Engineer: The target is ribosome hibernation promoting factor from Ectothiorhodospiraceae, possibly a single domain of it: MHINLTGRHVDISPGLKSFVMQKLERVVRHFDQITNMHVIVSAEKQSHRAEATWHVAGADMFAEASHPDLRGAITVLIDRIDGQVRKHKDKKSDHDRTKVDNLALREKADRQADESEREVEDDA

The starting design is a 68-residue helical minibinder: DDDVYEIAQPYYDFFRYFYRRVKRRGGNTTEIEAILKELAAAMERGNDRELDRAMEKYRRFMRKYQRQ

Predicted complex (target, then binder):
């Protein structure tokens, strides 16, 4: 699993990066379907924003948080990511076997299509 | 501004995969395409204000999407 951490108007110290990476990995390591996560932290006039985007099988996910302190924003963000990841997992578990089977087939098709579309870049 | 490309690129890449998934499933991609164009324009011009606008449209779109 790869986590990209970028700062907008904020310097990302190695210590902050390690803190973020450690906390996020603890949250997401139980969810094998998450391969990449992009996290951006931003300084605003009176607060900090933290936001994340990631893919799970069959879904595209987003979380955000704001807090006066940068570490506060990251902490709230991580809690929200944890909540969304758990909710997505519970949603799949709450549906019957037929829906689970259909979801798995669609997720497989989506991965295969995404891999095929790598060669179709709109940059020529 | 050099940071515009680095900030926008992950959003653009993420949203492009999102676009392809929605399109493959026959969904409406009009708003997604508009946001992708705004992200691309901000990256091309290195324009901080354009990036902020595109990112806010992206956030509003994703909030709506997740609640439906």
């Amino acid at each position: 699993m790869h986590i990209n951490l970028t700062g907008r108007h904020v310097d990302i110290s190695p210590g902050l990066k390690s803190f973020v990476m450690q906390k996020l990995e603890r949250v997401v390591r139980h969810f094998d379907q998450i391969t990449n996560m992009h996290v951006i932290v931003s300084a605003e006039k009176q607060s900090h924003r933290a936001e994340a985007t990631w893919h799970v099988a069959g879904a595209d996910m987003f979380a955000e948080a704001s807090h006066p302190d940068l570490r506060g924003a990251i902490t709230v963000l991580i809690d929200r990511i944890d909540g969304q990841v758990r909710k997505h997992k519970d949603k799949k578990s709450d549906h019957d076997r037929t829906k689970v089977d259909n979801l798995a087939l669609r997720e497989k098709a989506d991965r295969q299509a995404d891999e095929s579309e790598r060669e179709v870049e709109d940059d020529a | 501004d050099d940071d515009v490309y680095e900030i926008a690129q992950p959003y653009y890449d993420f949203f492009r995969y999102f676009y392809r998934r929605v399109k493959r499933r026959g969904g409406n991609t009009t708003e997604i395409e508009a946001i992708l164009k705004e992200l691309a324009a901000a990256m091309e011009r290195g324009n901080d204000r354009e990036l902020d606008r595109a990112m806010e449209k992206y956030r509003r779109f994703m909030r709506k999407y997740q609640r439906q």

Where do they meet?

Analyst: Binder helices 1 and 3 lie across the target's strands, which present Arg8, His38, Ile40, Glu51, Thr53, His55, Asp60 and Phe62. Helix 1 also reaches an acidic helical stretch of the target around Asp110 and Asp114. All structures and outcomes here come from a prediction model, so real binding may differ.

Engineer: Take Y17T, R59E and R63N together. Binder Tyr17 rests on target His55, while binder Arg59 and Arg63 pair with target Glu51 and Glu64. Does this mutant bind more or less avidly?

Analyst: Far less avidly, by prediction, and no reliable pose emerges. Removing both salt bridges and putting an acid near target Glu51 probably hurts, though the edits can't be separated. The start remains the working design.

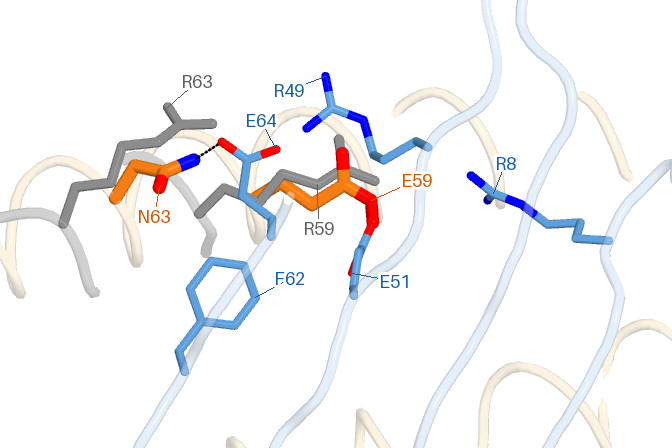
R59E and R63N near target Arg49, Glu51, Phe62 and Glu64, with old side chains gray, new ones orange and target residues blue. In every panel, a dashed line is a polar contact in that particular model; the text counts only contacts that most of the models share.

Engineer: Should I expect a boost from Y17W, again replacing the tyrosine on target His55?

Analyst: No, expect little change. The tryptophan lies against target Asp114 and Arg118 instead, apparently trading one contact for a comparable one. It isn't kept.

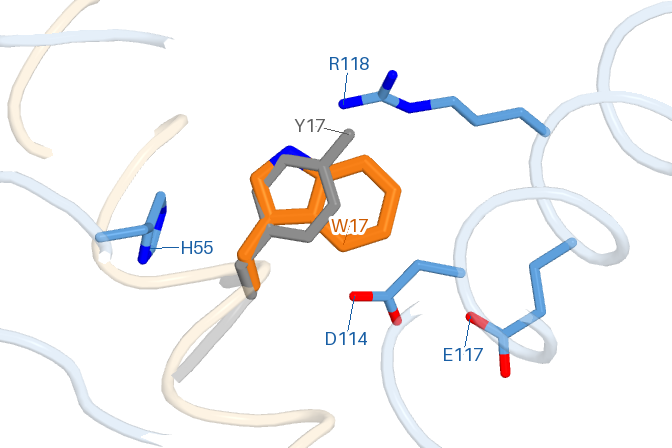
Y17W with target His55, Asp114, Glu117 and Arg118.

Engineer: Binder Gln66 leans on target Phe62 and hydrogen-bonds to its backbone and to target Gln84. Does Q66D damage binding?

Analyst: It does; predicted binding suffers, and the placement becomes uncertain. Aspartate is shorter, charged and unable to donate those hydrogen bonds, which may make it a poor neighbor for the aromatic ring.

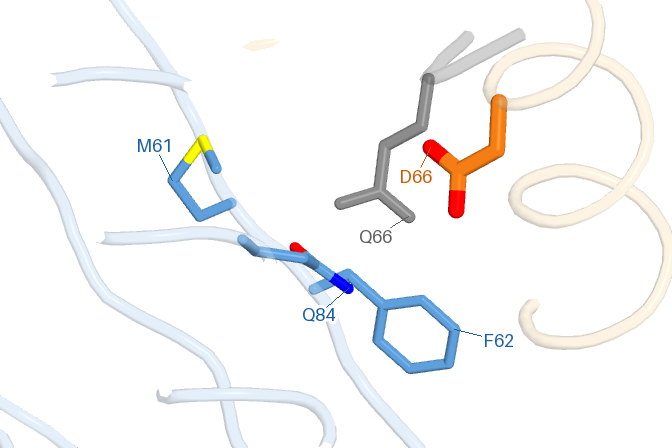
Q66D with target Met61, Phe62 and Gln84.

Engineer: Binder Ile7 and Leu51 both press on target Arg8, and binder Tyr65 grazes target Asp60. Any benefit from I7H, L51Y and Y65R?

Analyst: None; the set is a predicted liability. His7 hydrogen-bonds to the target backbone at Gly7 and Arg8, Tyr51 still meets Arg8, and Arg65 finds no lasting partner. Binder Asp48 loses its bond to the Arg8 backbone, so the larger rings may disturb that corner, but no single edit can be blamed.

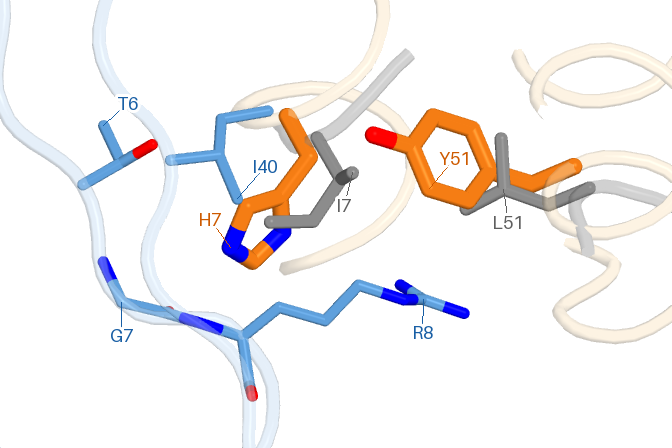
I7H and L51Y with target Thr6, Gly7, Arg8 and Ile40.

Engineer: Binder Phe18 sits against target Asp60. Is F18H deleterious?

Analyst: No, it is advantageous in the model. Histidine keeps the packing and adds a hydrogen bond to Asp60, which likely suits a carboxylate better than a nonpolar ring does. The gain comes despite binder Arg20 losing its salt bridge to target Glu117. F18H joins the working design.

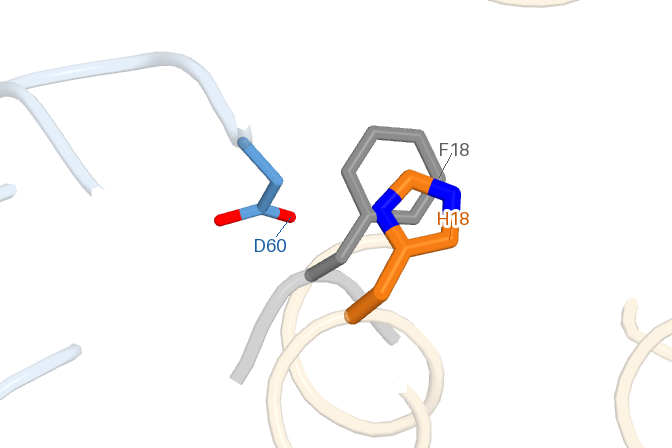
F18H with target Asp60.

Engineer: Binder Pro10 touches target His38. Does P10A make the binder less effective?

Analyst: Yes, less effective as modelled. Alanine still touches His38, so the contacts don't explain it well. Proline's ring may fit more closely or shape the helix usefully, and it stays.

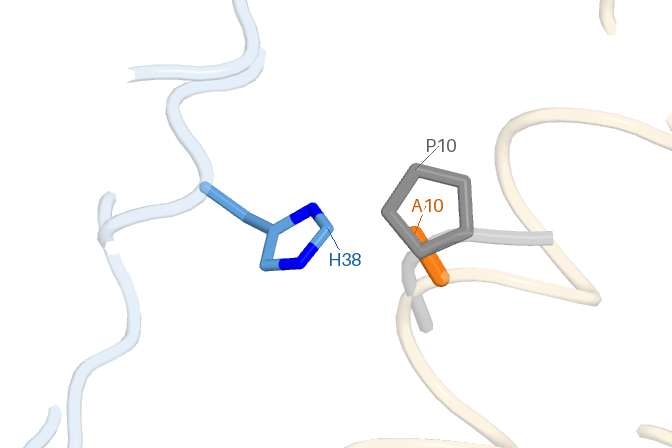
P10A with target His38.

Engineer: Binder Gln66 still holds target Phe62 by packing and a backbone hydrogen bond. Is binding more or less avid with Q66L?

Analyst: Less avid, the model predicts. Leucine contacts target Met61 and Phe62 but cannot make the hydrogen bond. In this setting the extra packing seems not to repay that loss, so the edit is dropped.

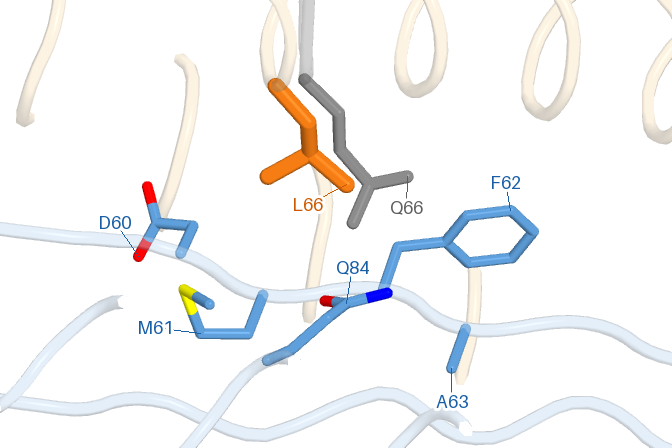
Q66L with target Asp60, Met61, Phe62, Ala63 and Gln84.

Engineer: Binder Arg25 now hydrogen-bonds to the backbone of target Gly58. Is a boost likely from R25M?

Analyst: No, expect about the same binding. Methionine makes no persistent contact, which suggests that this bond at the rim contributes little. Arg25 stays.

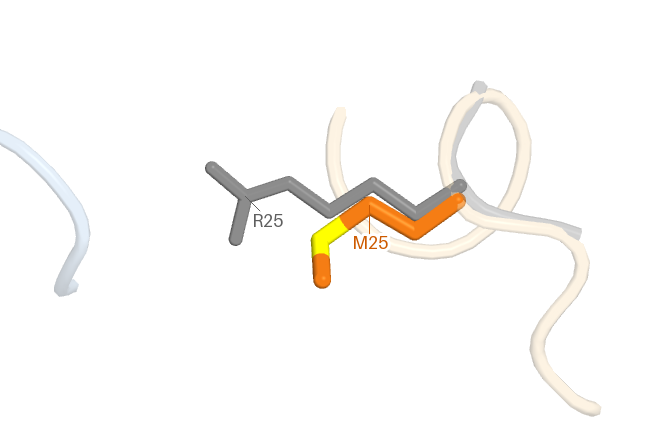
R25M, with the old binder laid onto the new pose and no target residue close enough to draw.

Engineer: Binder Arg16 has no regular partner on the target. Would R16Q harm binding?

Analyst: It wouldn't; predicted binding is stable. Glutamine has no partner either, so the position probably matters little. The working design is unchanged.

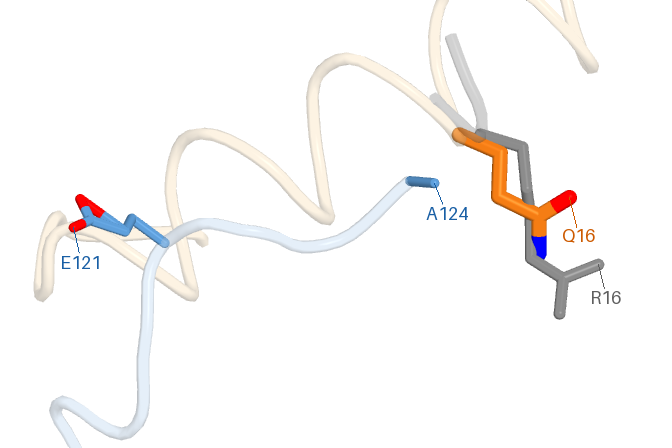
R16Q with target Glu121 and Ala124.

Engineer: Binder Tyr58 and Gln66 both touch target Phe62, the glutamine also bonding to its backbone. Any benefit from Y58F with Q66L?

Analyst: Yes, a predicted benefit. Phe58 packs against target Thr53 as well as Phe62, Leu66 lies on Phe62, and binder Phe14 gains target Met61. Since Q66L alone loses ground, Y58F makes the difference, either by itself or in cooperation with the leucine. Shedding the hydroxyl may let a nonpolar cluster close more snugly. Both edits are carried forward.

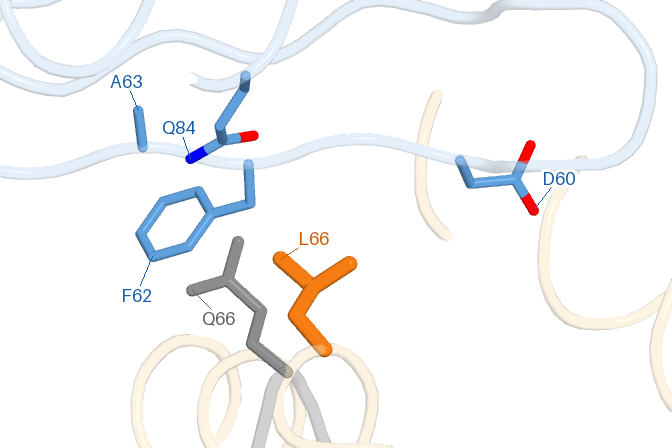
Q66L with target Asp60, Phe62, Ala63 and Gln84.

Engineer: Binder Tyr11 rests on target Ile40 and hydrogen-bonds to target Glu51. Binder Asp48 holds target Arg8 through a salt bridge and a backbone bond. Are Y11W and D48K deleterious together?

Analyst: Yes, deleterious in the prediction. Tryptophan spreads over target Ile40, Glu51, Ala52 and Thr53 but lacks the hydrogen bond. Lysine hardly reaches Arg8, and binder Leu51 loses its contact there too. Charge repulsion is a plausible cause, though either edit could contribute.

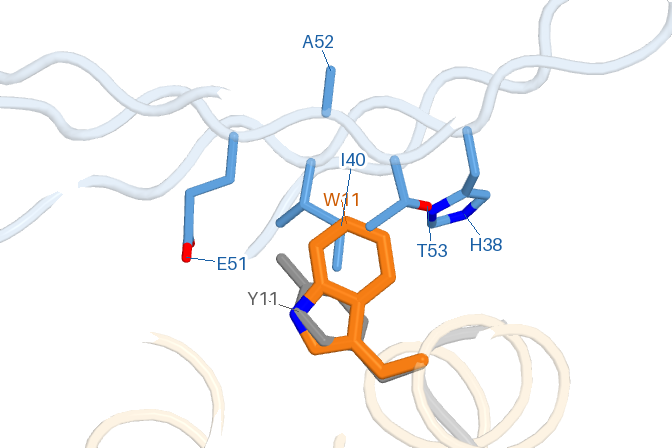
Y11W with target His38, Ile40, Glu51, Ala52 and Thr53.

Engineer: Does L51Q, replacing the leucine against target Arg8, leave the binder less effective?

Analyst: Yes, far less effective by prediction. Glutamine hydrogen-bonds to Arg8, but the binder shifts on the target. Leucine's compact nonpolar shape may support the arginine or the binder's own helices in a way that a hydrogen bond can't replace.

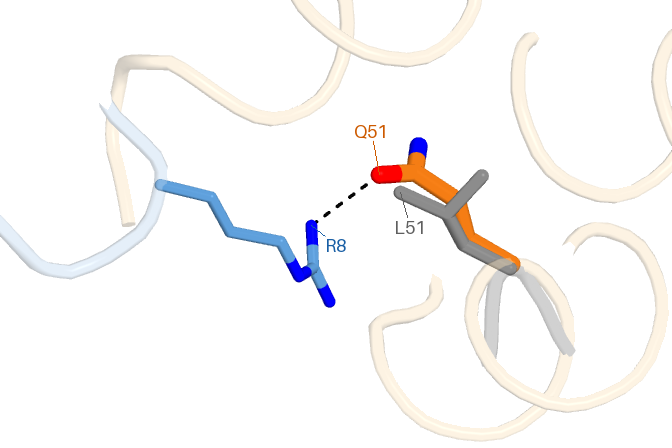
L51Q with target Arg8, the old binder laid onto the new pose.

Engineer: Binder Asp2 touches target His9 and bonds to its backbone, while binder Met55 just brushes target Glu51. Do D2P and M55A make binding more or less avid?

Analyst: About equally avid, as computed. Neither new residue keeps a target contact, so the old ones look dispensable. The pair isn't adopted.

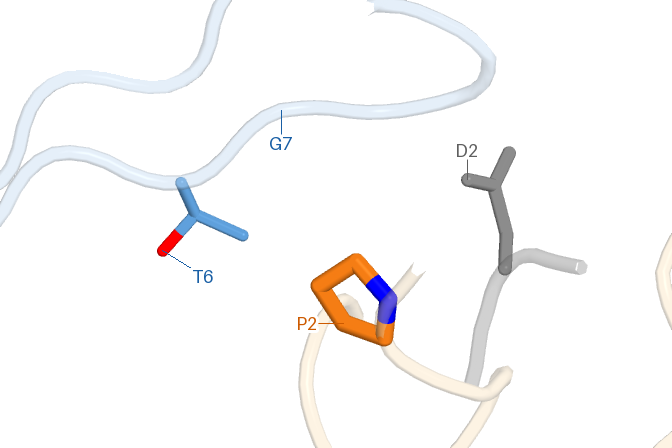
D2P with target Thr6 and Gly7, the old binder laid onto the new pose.

Engineer: Binder Gln9 makes no consistent target contact. Should I expect Q9R to boost binding?

Analyst: No, expect no real change. Arginine finds no partner, and binder Asp48 loses its bond to the backbone of target Arg8 without evident cost. Gln9 remains.

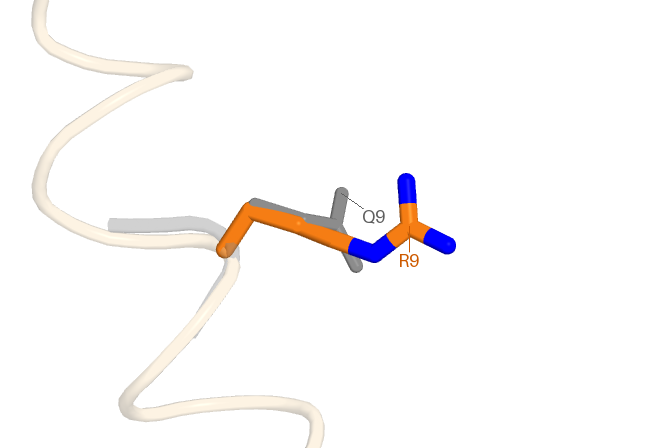
Q9R, with no target residue close enough to draw.

Engineer: Binder Arg20 now has no steady partner, while binder Arg21 lies along target Gly58, Ala59 and Asp60, forming a salt bridge with the last. Do R20M and R21A damage binding?

Analyst: They do; modelled binding suffers. Met20 stays unengaged, Ala21 scarcely reaches Asp60, and the pose moves. Losing Arg21's reach and charge is the likelier cause, though it isn't tested alone.

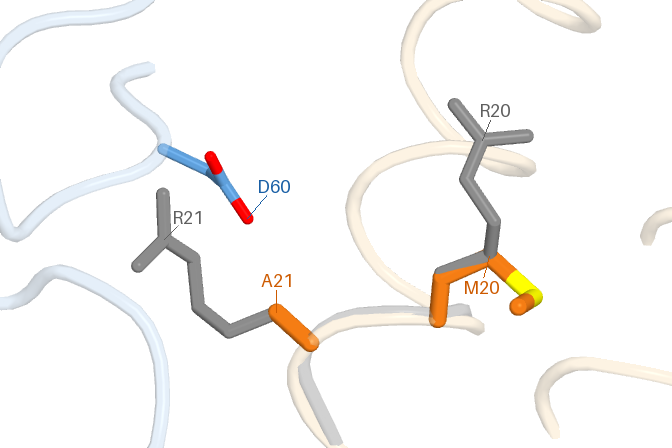
R21A and R20M with target Asp60, the old binder laid onto the new pose.

Engineer: Binder Phe14 sits centrally, on target Thr53, His55, Asp60 and Met61. Any benefit from F14Y?

Analyst: None; it's a predicted liability. Tyrosine keeps much of the packing and even hydrogen-bonds to the Met61 backbone. The contacts don't account for the decline, though fitting a hydroxyl into this crowded spot may cost more than the bond returns.

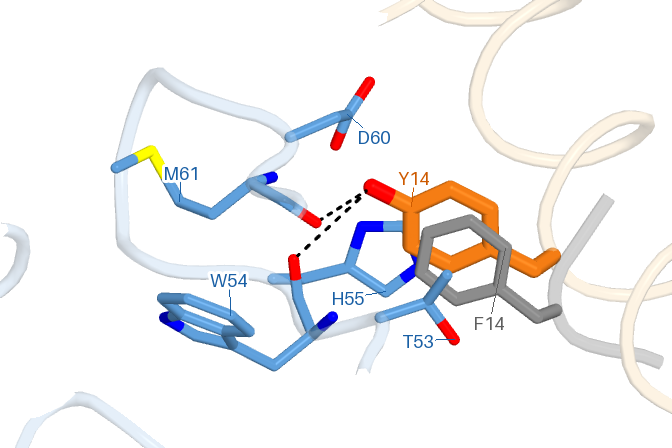
F14Y with target Thr53, Trp54, His55, Asp60 and Met61.

Engineer: Binder Asp3 has no stable contact, binder Tyr17 touches target His55 and Asp60, and binder Asp48 grips target Arg8. Are D3A, Y17V and D48E deleterious?

Analyst: No, together they are predicted to be advantageous. Ala3 stays clear of the target, and Val17 keeps the His55 contact. Glu48 retains the Arg8 salt bridge and trades the backbone bond for a hydrogen bond to target His9. Its longer reach may help, but the credit belongs to the set, and all enter the working design.

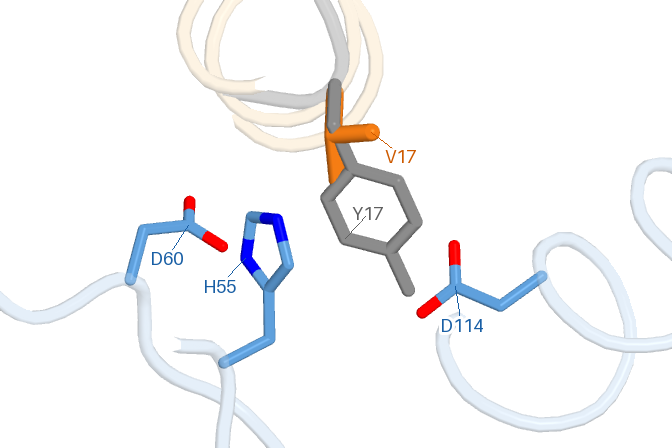
Y17V with target His55, Asp60 and Asp114, the old binder laid onto the new pose.

Engineer: Binder Phe15, Met43 and Arg67 have no lasting hold on the target. Do F15M, M43L and R67G make the binder less effective?

Analyst: No, about equally effective in the model. The replacements also stay out of the interface, which probably explains it. They aren't kept.

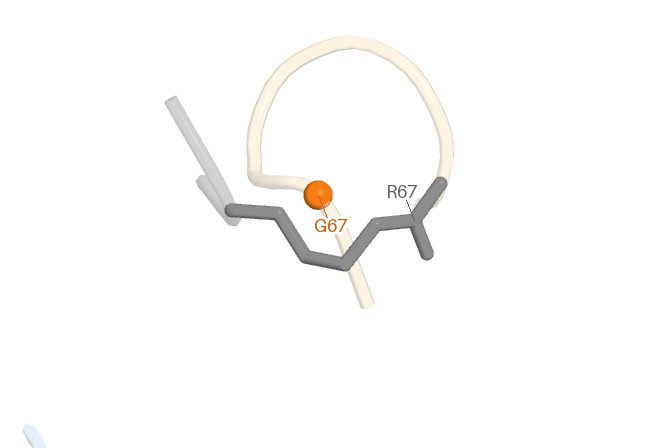
R67G, with no target residue close enough to draw.

Engineer: Which design comes out best?

Analyst: The one carrying D3A, Y17V, F18H, D48E, Y58F and Q66L. It is predicted to bind far better than the start, with a confidently modelled interface: DDAVYEIAQPYYDFFRVHYRRVKRRGGNTTEIEAILKELAAAMERGNERELDRAMEKFRRFMRKYLRQ

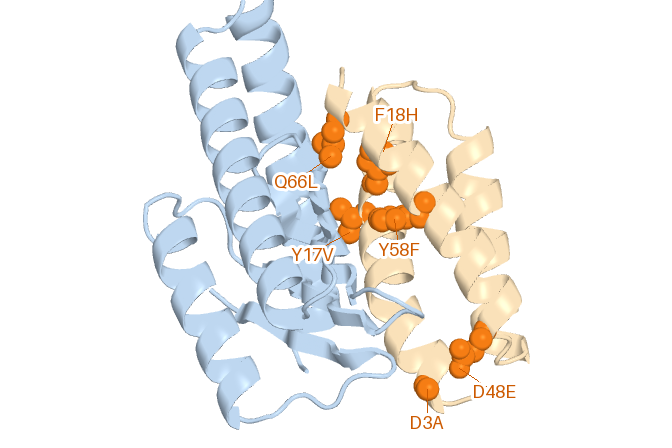
The final complex, with the target pale blue, the binder pale orange and side chains that differ from the start as orange spheres.

Engineer: What does this target want from a binder?

Analyst: The predictions favor a nonpolar center. Binder Phe14 covers target Thr53, His55 and Met61, while binder Phe58, Met62 and Leu66 gather around target Phe62, the leucine being favored only alongside Phe58. Binder Pro10 suits target His38, and valine suffices at binder position 17.

Around that center, they favor matched polar partners. Binder His18 and Arg21 engage target Asp60, binder Tyr11 and Arg59 engage target Glu51, and binder Arg63 pairs with target Glu64. Target Arg8 takes acids at binder positions 48 and 52, with Ile7 and Leu51 best left nonpolar. Several of these preferences rest on grouped edits or on contacts alone.

The predictions disfavor glutamine at binder position 51, tyrosine at 14, aspartate at 66 and alanine at 10, and probably charge reversal at 48 or 59 and shortening Arg21. An added hydrogen bond is no guarantee of better predicted binding, and edits away from the interface tend to change little.